The target was a bacterial DUF2132 domain-containing protein.

Target sequence: MTSQEQPRNPLHGLTLERIVTDLVDYYGWRELGRRVPVRCFNLDPSISSSLKFLRKTPWAREQVEQLYVQTRRADEREQQRRAKRAESSED

Starting antibody Fv (heavy chain H:, light chain L:, each numbered sequentially; unprefixed residues are the target's): VH: EVQLLESGGGVVQPGGSLRLSCAASGFTFSNYRMNWVRQAPGRGLEWVSAIIRAGDVIYYADSVKGRFTISRDNSKNTLYLQMNSLRAEDTAVYYCAKEVSSGGGFFGLYYFDYWGQGTLVTVSS VL: DIVMTQSPLSLPVTPGEPASISCRSSQSLPDYEFRNYLDWYLQKPGQSPQLLIYLASNRASGVPDRFSGSGSGTDFTLKISRVEAEDVGVYYCMQSKEIPRTFGQGTRLEIK

In silico complex, binder last:
Amino acid sequence: MTSQEQPRNPLHGLTLERIVTDLVDYYGWRELGRRVPVRCFNLDPSISSSLKFLRKTPWAREQVEQLYVQTRRADEREQQRRAKRAESSED
Amino acid sequence: EVQLLESGGGVVQPGGSLRLSCAASGFTFSNYRMNWVRQAPGRGLEWVSAIIRAGDVIYYADSVKGRFTISRDNSKNTLYLQMNSLRAEDTAVYYCAKEVSSGGGFFGLYYFDYWGQGTLVTVSS
Amino acid sequence: DIVMTQSPLSLPVTPGEPASISCRSSQSLPDYEFRNYLDWYLQKPGQSPQLLIYLASNRASGVPDRFSGSGSGTDFTLKISRVEAEDVGVYYCMQSKEIPRTFGQGTRLEIK
Repeated sequence: MTSQEQPRNPLHGLTLERIVTDLVDYYGWRELGRRVPVRCFNLDPSISSSLKFLRKTPWAREQVEQLYVQTRRADEREQQRRAKRAESSED
Repeated sequence: EVQLLESGGGVVQPGGSLRLSCAASGFTFSNYRMNWVRQAPGRGLEWVSAIIRAGDVIYYADSVKGRFTISRDNSKNTLYLQMNSLRAEDTAVYYCAKEVSSGGGFFGLYYFDYWGQGTLVTVSS
Repeated sequence: DIVMTQSPLSLPVTPGEPASISCRSSQSLPDYEFRNYLDWYLQKPGQSPQLLIYLASNRASGVPDRFSGSGSGTDFTLKISRVEAEDVGVYYCMQSKEIPRTFGQGTRLEIK
């Protein structure tokens, strides 16, 4: 956790299903399994089996949730960089 | 240039079936969630179905569940909508729509940045 | 489902004058990181919808700066500072926060 333990949960209002679905759509199963090396992402993965595993496995769920927050922040920085390049283009 | 071209519309009797296709070009089709949205004549827009890029998570509007099947073939850059047990209220122009998603600053965003030109489905006796 | 309600449904405008379209959602659209999952589409006569504004306030590529979006929570506004003839069409808001995606009824903008 950050030193600024917020009254807000950064995942407030998000279901685990949405978190996993967004990550799968962003990374794909192969890359998701590389980043969070758990069996549910690497062996016959599915949304259903992943949700079952993660609901029972708090340490893995925490890693998935942290990856979601990190991915969102990194993606936002990438969007800002792309916007700056587009503005500096002559063409 | 992103292009989405729907086909397969036509006139069919109630209870009939049609299969719509959406041919995609100008982007890496396999990286994006895809949607069907329809518009009845003189009416507003209604979201119908979505499929994630891997194809194994699928969503339907309640009005079409059990009758319509969305699918994709990433090797052919094509999105499909199989429509069975068609009803008069399914009469509409059907659009495929590309979401922004997957990489490059679009994580967790779901708005439709490109739409096809639509294909008309008419269900009448 | 999140219900989206637009007003007005019909909007006749004199060319060169401003226009404003309201969209209200039955549930709050920002997430905890303040992304307002509200998008605007324009459907010109005889054409398919096209993206105009995403995430409440960001103009899509190629959209003139006379278009602006604002709002947060449940109340959102699309403004056109000076309406031109090419702006004629039906404007739809859509929430992209959850499935099913839902649209407002549409606002028909016409030149009077």

All structures and binding outcomes here are computed predictions, with no experimental affinity data behind them.

## Variant 1: H:R53P and H:G108D

In the starting design, which served as the first reference, H:Arg53 of CDR-H2 lay against Asp25 and Tyr26 and hydrogen-bonded to their backbone. H:Gly108 of CDR-H3 grazed Asp22. The sequence containing H:R53P and H:G108D was predicted to bind far more loosely and was discarded. It had no reliable pose. Proline cannot donate arginine's hydrogen bonds, and an aspartate near Asp22 could be repelled, so either swap may have been responsible.

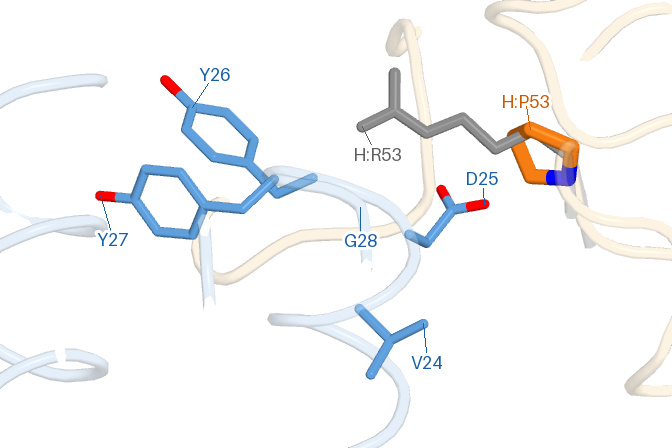
H:R53P overlaid on the reference pose near Asp25 and Tyr26, with the old side chain gray, the new one orange and target residues blue. These views use one predicted model apiece and draw its polar contacts as dashes; only those that persist from model to model count as bonds in the text.

## Variant 2: H:R33Y and H:F106Q

H:Arg33 rested on Asp25, while H:Phe106 met Arg82 and made a backbone hydrogen bond to Asp75. After H:R33Y and H:F106Q, the predicted affinity was much lower, and the reference stood. The binder could not be placed with confidence. Removing a positive charge beside Asp25 plausibly hurt, although the glutamine may also have contributed.

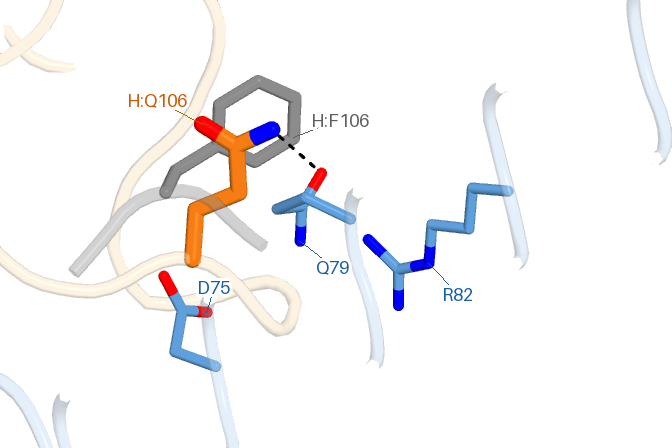
H:F106Q with Asp75, Gln79 and Arg82.

## Variant 3: H:Y110R and L:F34A

H:Tyr110 hydrogen-bonded to Asp22, whereas L:Phe34 had no consistent target contact. The binder with H:Y110R and L:F34A was a comparable predicted hit to the reference, which was retained. In a shifted pose, H:Arg110 formed salt bridges with Asp22 and Asp25 but approached the like charge of Arg18. H:Tyr59 gained a hydrogen bond to Asp25, the backbone of L:Lys97 lost its bond to Arg18, and L:Ala34 remained uninvolved. The gains and losses may have cancelled.

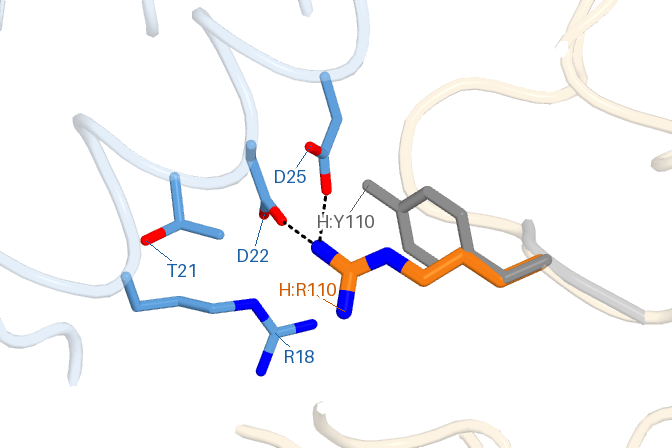
H:Y110R, with the two binders superposed, among Arg18, Thr21, Asp22 and Asp25.

## Variant 4: H:I52L and H:G105S

H:Ile52 sat against Asp25, and the backbone of H:Gly105 hydrogen-bonded to Asp75. The sequence containing H:I52L and H:G105S bound more tightly in the prediction and became the reference. H:Leu52 reached Thr21 as well as Asp25, and H:Ser105 hydrogen-bonded to Arg82, which lost its bond to the H:Gly104 backbone. H:Tyr59 gained packing and a hydrogen bond with Thr21, and the H:Gly108 backbone bonded to Arg18. Fuller coverage of this target helix and a small polar partner for Arg82 could both have helped.

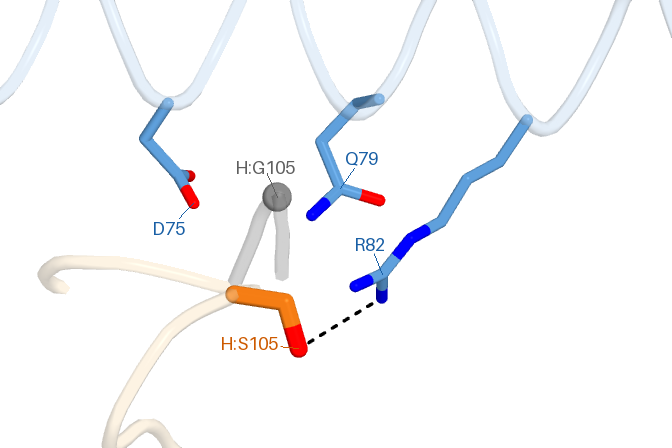
H:G105S with Asp75, Gln79 and Arg82.

## Variant 5: H:S101D and L:Y32W

H:Ser101 only brushed Asp25. L:Tyr32 of CDR-L1 lay along Pro10, Leu11 and Leu14 and shared a backbone hydrogen bond with His12. After H:S101D and L:Y32W, the computed affinity fell sharply, and neither swap was kept. L:Trp32 retained the His12 bond and added one to the Pro10 backbone, but exchanged Leu14 for Arg72. H:Asp101 made no lasting contact. Despite some gains elsewhere, H:Arg33 left Asp25 and H:Arg53 lost its bond to Tyr26, perhaps because the added acid disturbed these arginines.

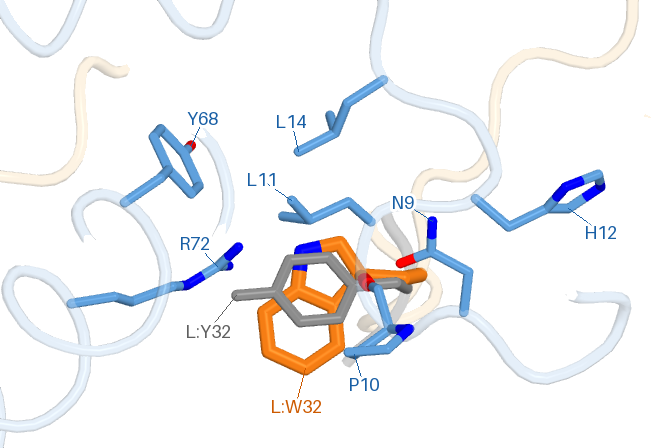
L:Y32W with Pro10, Leu11, His12, Leu14 and Arg72.

## Variant 6: H:G108Q and L:D31W

The H:Gly108 backbone hydrogen-bonded to Arg18, and L:Asp31 touched Leu14 while forming a salt bridge with Arg72. The binder with H:G108Q and L:D31W was predicted to be a far weaker hit than the reference and was set aside. No dependable pose emerged. Tryptophan could not preserve the salt bridge, and any side chain at H:108 might crowd the loop against the target.

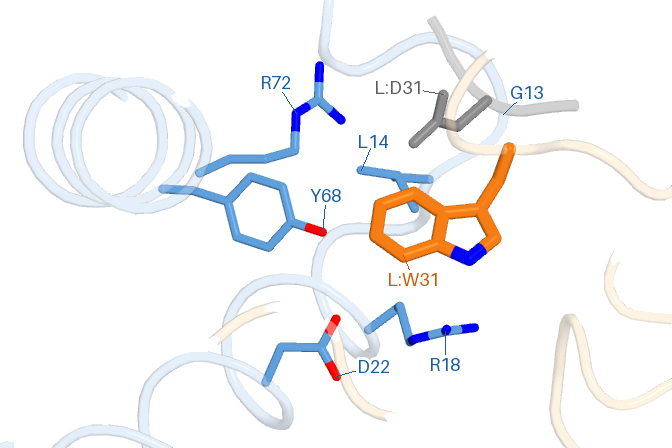
L:D31W with Leu14, Arg18 and Arg72.

## Variant 7: L:R35S and L:Y37F

L:Arg35 formed a salt bridge with Glu76 while lying against the similarly charged Arg72, and L:Tyr37 contacted Arg18. The sequence containing L:R35S and L:Y37F was expected to bind more loosely, leaving the reference in place. L:Ser35 had no persistent contact, while L:Phe37 touched both Leu14 and Arg18. H:Arg33 gained a salt bridge with Asp22, but H:Arg53 lost its bonds to the target backbone. Relieving the repulsion from Arg72 apparently did not repay the loss of these bonds and the Glu76 bridge.

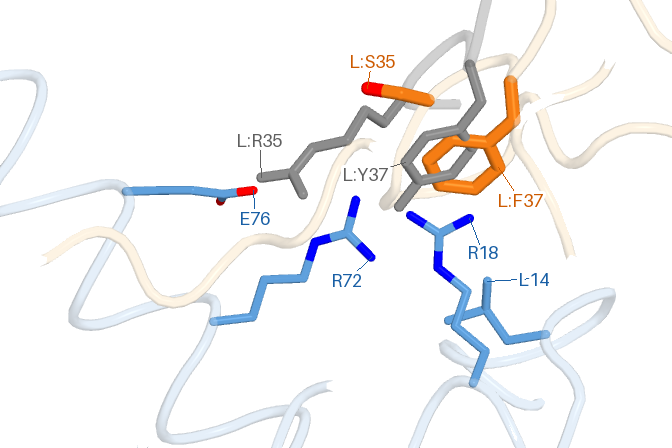
L:R35S and L:Y37F with Leu14, Arg18, Arg72 and Glu76.

## Variant 8: H:V57E and H:S105T

H:Val57 made a hydrophobic contact with Ile47, and H:Ser105 hydrogen-bonded to Arg82. After H:V57E and H:S105T, the modelled affinity was far lower, so the pair was dropped. The pose was too uncertain to interpret. Glutamate is a poor partner for isoleucine, and threonine, though it keeps a hydroxyl, adds a branch that might have strained CDR-H3.

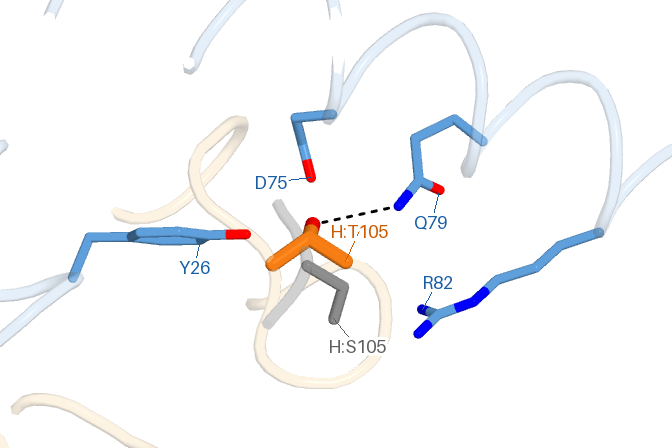
H:S105T with Tyr26, Asp75, Gln79 and Arg82.

## Variant 9: H:D56S and L:S96R

H:Asp56 made only glancing contact with Trp29, and L:Ser96 of CDR-L3 hydrogen-bonded to Arg18 through its backbone. The binder with H:D56S and L:S96R was a much weaker hit by prediction, and the reference was unchanged. No credible complex was obtained. A long, positive side chain beside Arg18 seemed the likelier problem, although the swaps were not tested separately.

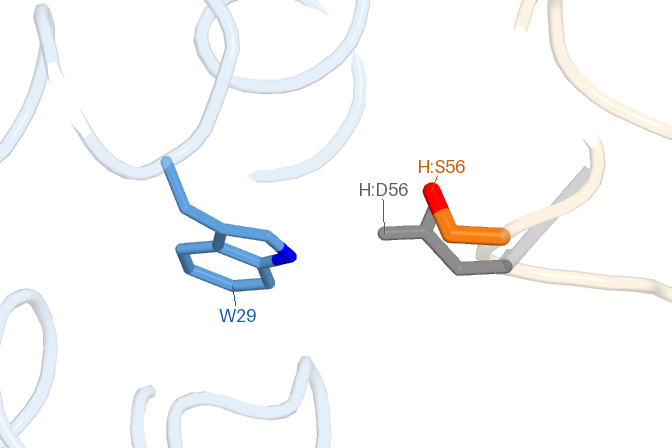
H:D56S overlaid on the reference pose beside Trp29.

## Variant 10: H:R53Y and H:G108R

H:Arg53 formed a salt bridge with Asp25 and bonded to the backbone of Asp25 and Tyr26, while the H:Gly108 backbone held Arg18. The sequence containing H:R53Y and H:G108R was predicted to bind much more loosely and was rejected. Its placement was unresolved. Tyrosine lacks the charge and multiple donors that suit the end of this acidic helix, and H:Arg108 probably brought both bulk and like charge toward Arg18.

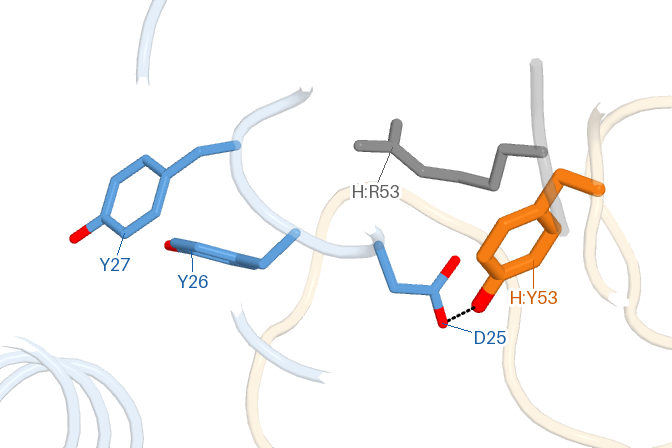
H:R53Y with Asp25, Tyr26 and Tyr27.

## Variant 11: L:D31V and L:S96W

L:Asp31 contacted Leu14 and paired with Arg72, and the L:Ser96 backbone bonded to Arg18. After L:D31V and L:S96W, the expected affinity dropped steeply, and the reference remained. L:Val31 merely skimmed His12 and Gly13, and L:Trp96 hardly met Arg18. H:Gly108 also lost its Arg18 bond and H:Arg53 its bonds to the target backbone, although H:Arg33 gained a bridge to Asp22. The missing acid and the added bulk probably loosened the hold on both target arginines.

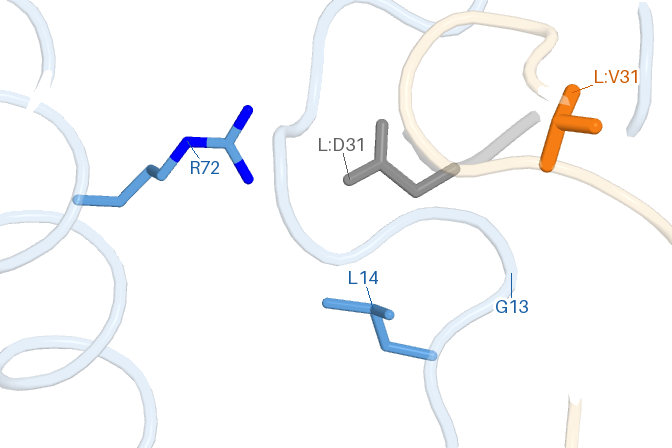
L:D31V with Gly13, Leu14 and Arg72.

## Variant 12: H:L52F and L:D31E

H:Leu52 covered Thr21 and Asp25, and L:Asp31 lay against Leu14, bridged to Arg72. The binder with H:L52F and L:D31E was computed to be a far weaker hit and was not carried forward. It yielded no trustworthy pose. Glutamate preserved the charge, so its extra length, the bulk of phenylalanine, or both may have spoiled the fit.

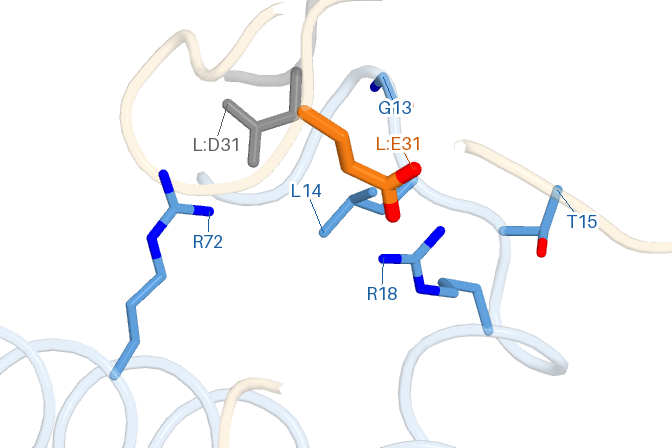
L:D31E overlaid on the reference pose near Leu14, Arg18 and Arg72.

## Variant 13: H:L52V and H:Y59V

H:Leu52 and H:Tyr59 both rested on Thr21, with the leucine also touching Asp25 and the tyrosine hydrogen-bonding to Thr21. The sequence containing H:L52V and H:Y59V bound far more loosely in the model, and the reference held. No pose could be assigned with confidence. The valines were probably too short to cover Thr21, and neither offered a hydroxyl.

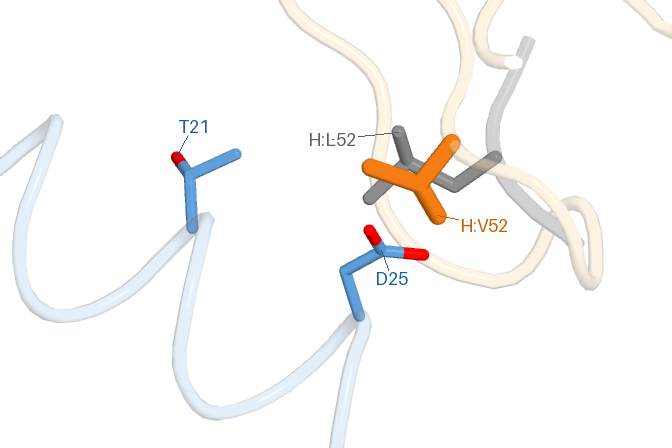
H:L52V with Thr21 and Asp25.

## Variant 14: H:Y110F and L:K97F

H:Tyr110 lay against Arg18 and Asp22 and hydrogen-bonded to the latter. L:Lys97 touched Gly13, bonded to its backbone, and used its own backbone to bind Arg18. After H:Y110F and L:K97F, the predicted affinity was much lower, and both swaps were abandoned. The binding mode was uncertain. Unlike tyrosine or the arginine of variant 3, H:Phe110 had no side-chain donor for Asp22, and a rigid ring at L:97 may also have fitted poorly.

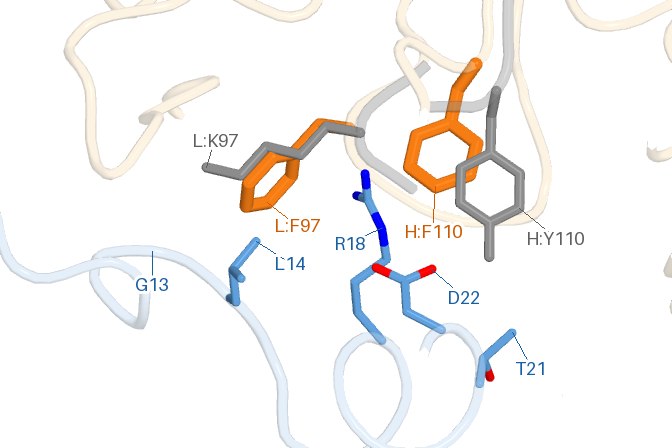
H:Y110F and L:K97F with Gly13, Leu14, Arg18 and Asp22.

## Variant 15: H:F106I and L:Y32T

H:Phe106 touched Gln79 and made a backbone hydrogen bond to Asp75, while L:Tyr32 lined the target loop from Pro10 to Leu14. The binder with H:F106I and L:Y32T was a weaker predicted hit than the reference, which stayed. H:Ile106 contacted Asp22, Leu23, Tyr26, Tyr68, Thr71, Arg72 and Asp75, the pocket that H:Phe107 had filled in the starting design, suggesting that CDR-H3 had slipped in register. L:Thr32 only grazed Asn9, Pro10 and His12, and was probably too small to replace the ring.

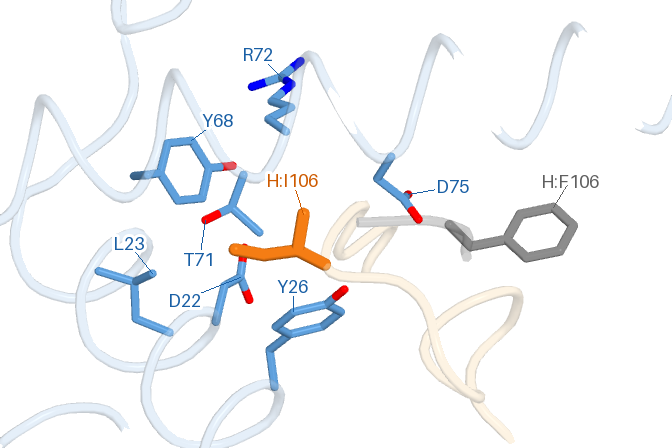
H:F106I, with the two binders superposed, among Asp22, Leu23, Tyr26, Tyr68, Thr71, Arg72 and Asp75.

## Variant 16: H:F106R and L:K97L

H:Phe106 contacted Gln79 and Asp75, and L:Lys97 engaged Gly13 and Arg18. The sequence containing H:F106R and L:K97L was predicted to bind more tightly and became the reference. H:Arg106 kept the Gln79 contact without the Asp75 bond, and L:Leu97 kept only the backbone bond to Arg18. L:Glu33 settled against Arg72 and no longer sat near the like charge of Glu76. Less repulsion there, or the removal of a lysine near Arg18, may have helped, but the contacts did not clearly explain the gain.

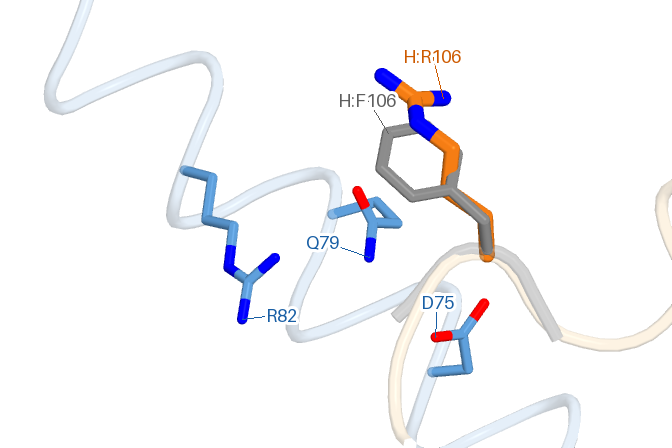
H:F106R with Asp75, Gln79 and Arg82.

## What the predictions favored

The best design overall was variant 16, carrying H:I52L, H:G105S, H:F106R and L:K97L. It was predicted to bind far better than the starting design, with moderate confidence in its interface.

Final sequence: VH: EVQLLESGGGVVQPGGSLRLSCAASGFTFSNYRMNWVRQAPGRGLEWVSAILRAGDVIYYADSVKGRFTISRDNSKNTLYLQMNSLRAEDTAVYYCAKEVSSGGSRFGLYYFDYWGQGTLVTVSS VL: DIVMTQSPLSLPVTPGEPASISCRSSQSLPDYEFRNYLDWYLQKPGQSPQLLIYLASNRASGVPDRFSGSGSGTDFTLKISRVEAEDVGVYYCMQSLEIPRTFGQGTRLEIK

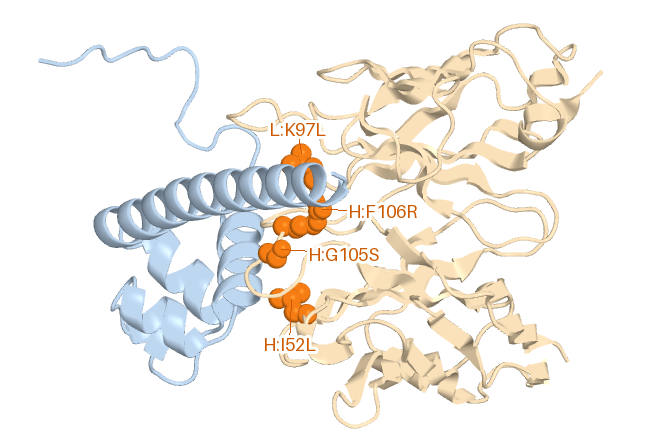
The final complex, with the target pale blue, the binder pale orange and side chains differing from the start shown as orange spheres.

Because swaps always came in pairs, the preferences at single positions remained inferences. The center of the modelled interface was H:Phe107, never itself swapped, whose ring sat between target helices among Leu23, Tyr26, Tyr68 and Arg72. Around the acidic Asp22 and Asp25, the predictions favored arginines at H:33 and H:53 and a hydrogen-bond donor at H:110. They also favored leucine at H:52 and tyrosine at H:59 over Thr21, a hydrophobic H:57 against Ile47, and serine at H:105 for Arg82. Arginine was accommodated at H:106.

In the light chain, the favored arrangement was aspartate at L:31 for Arg72, tyrosine at L:32 along the target's N-terminal loop, and arginine at L:35 for Glu76. Arg18 was held through the backbones of H:Gly108, L:Ser96 and L:Leu97, and the predictions argued against any side chain at H:108, a large one at L:96 or a ring at L:97. They likewise disfavored adding acids near Asp22, Asp25 or Ile47, and even conservative changes in size at H:52 or L:31.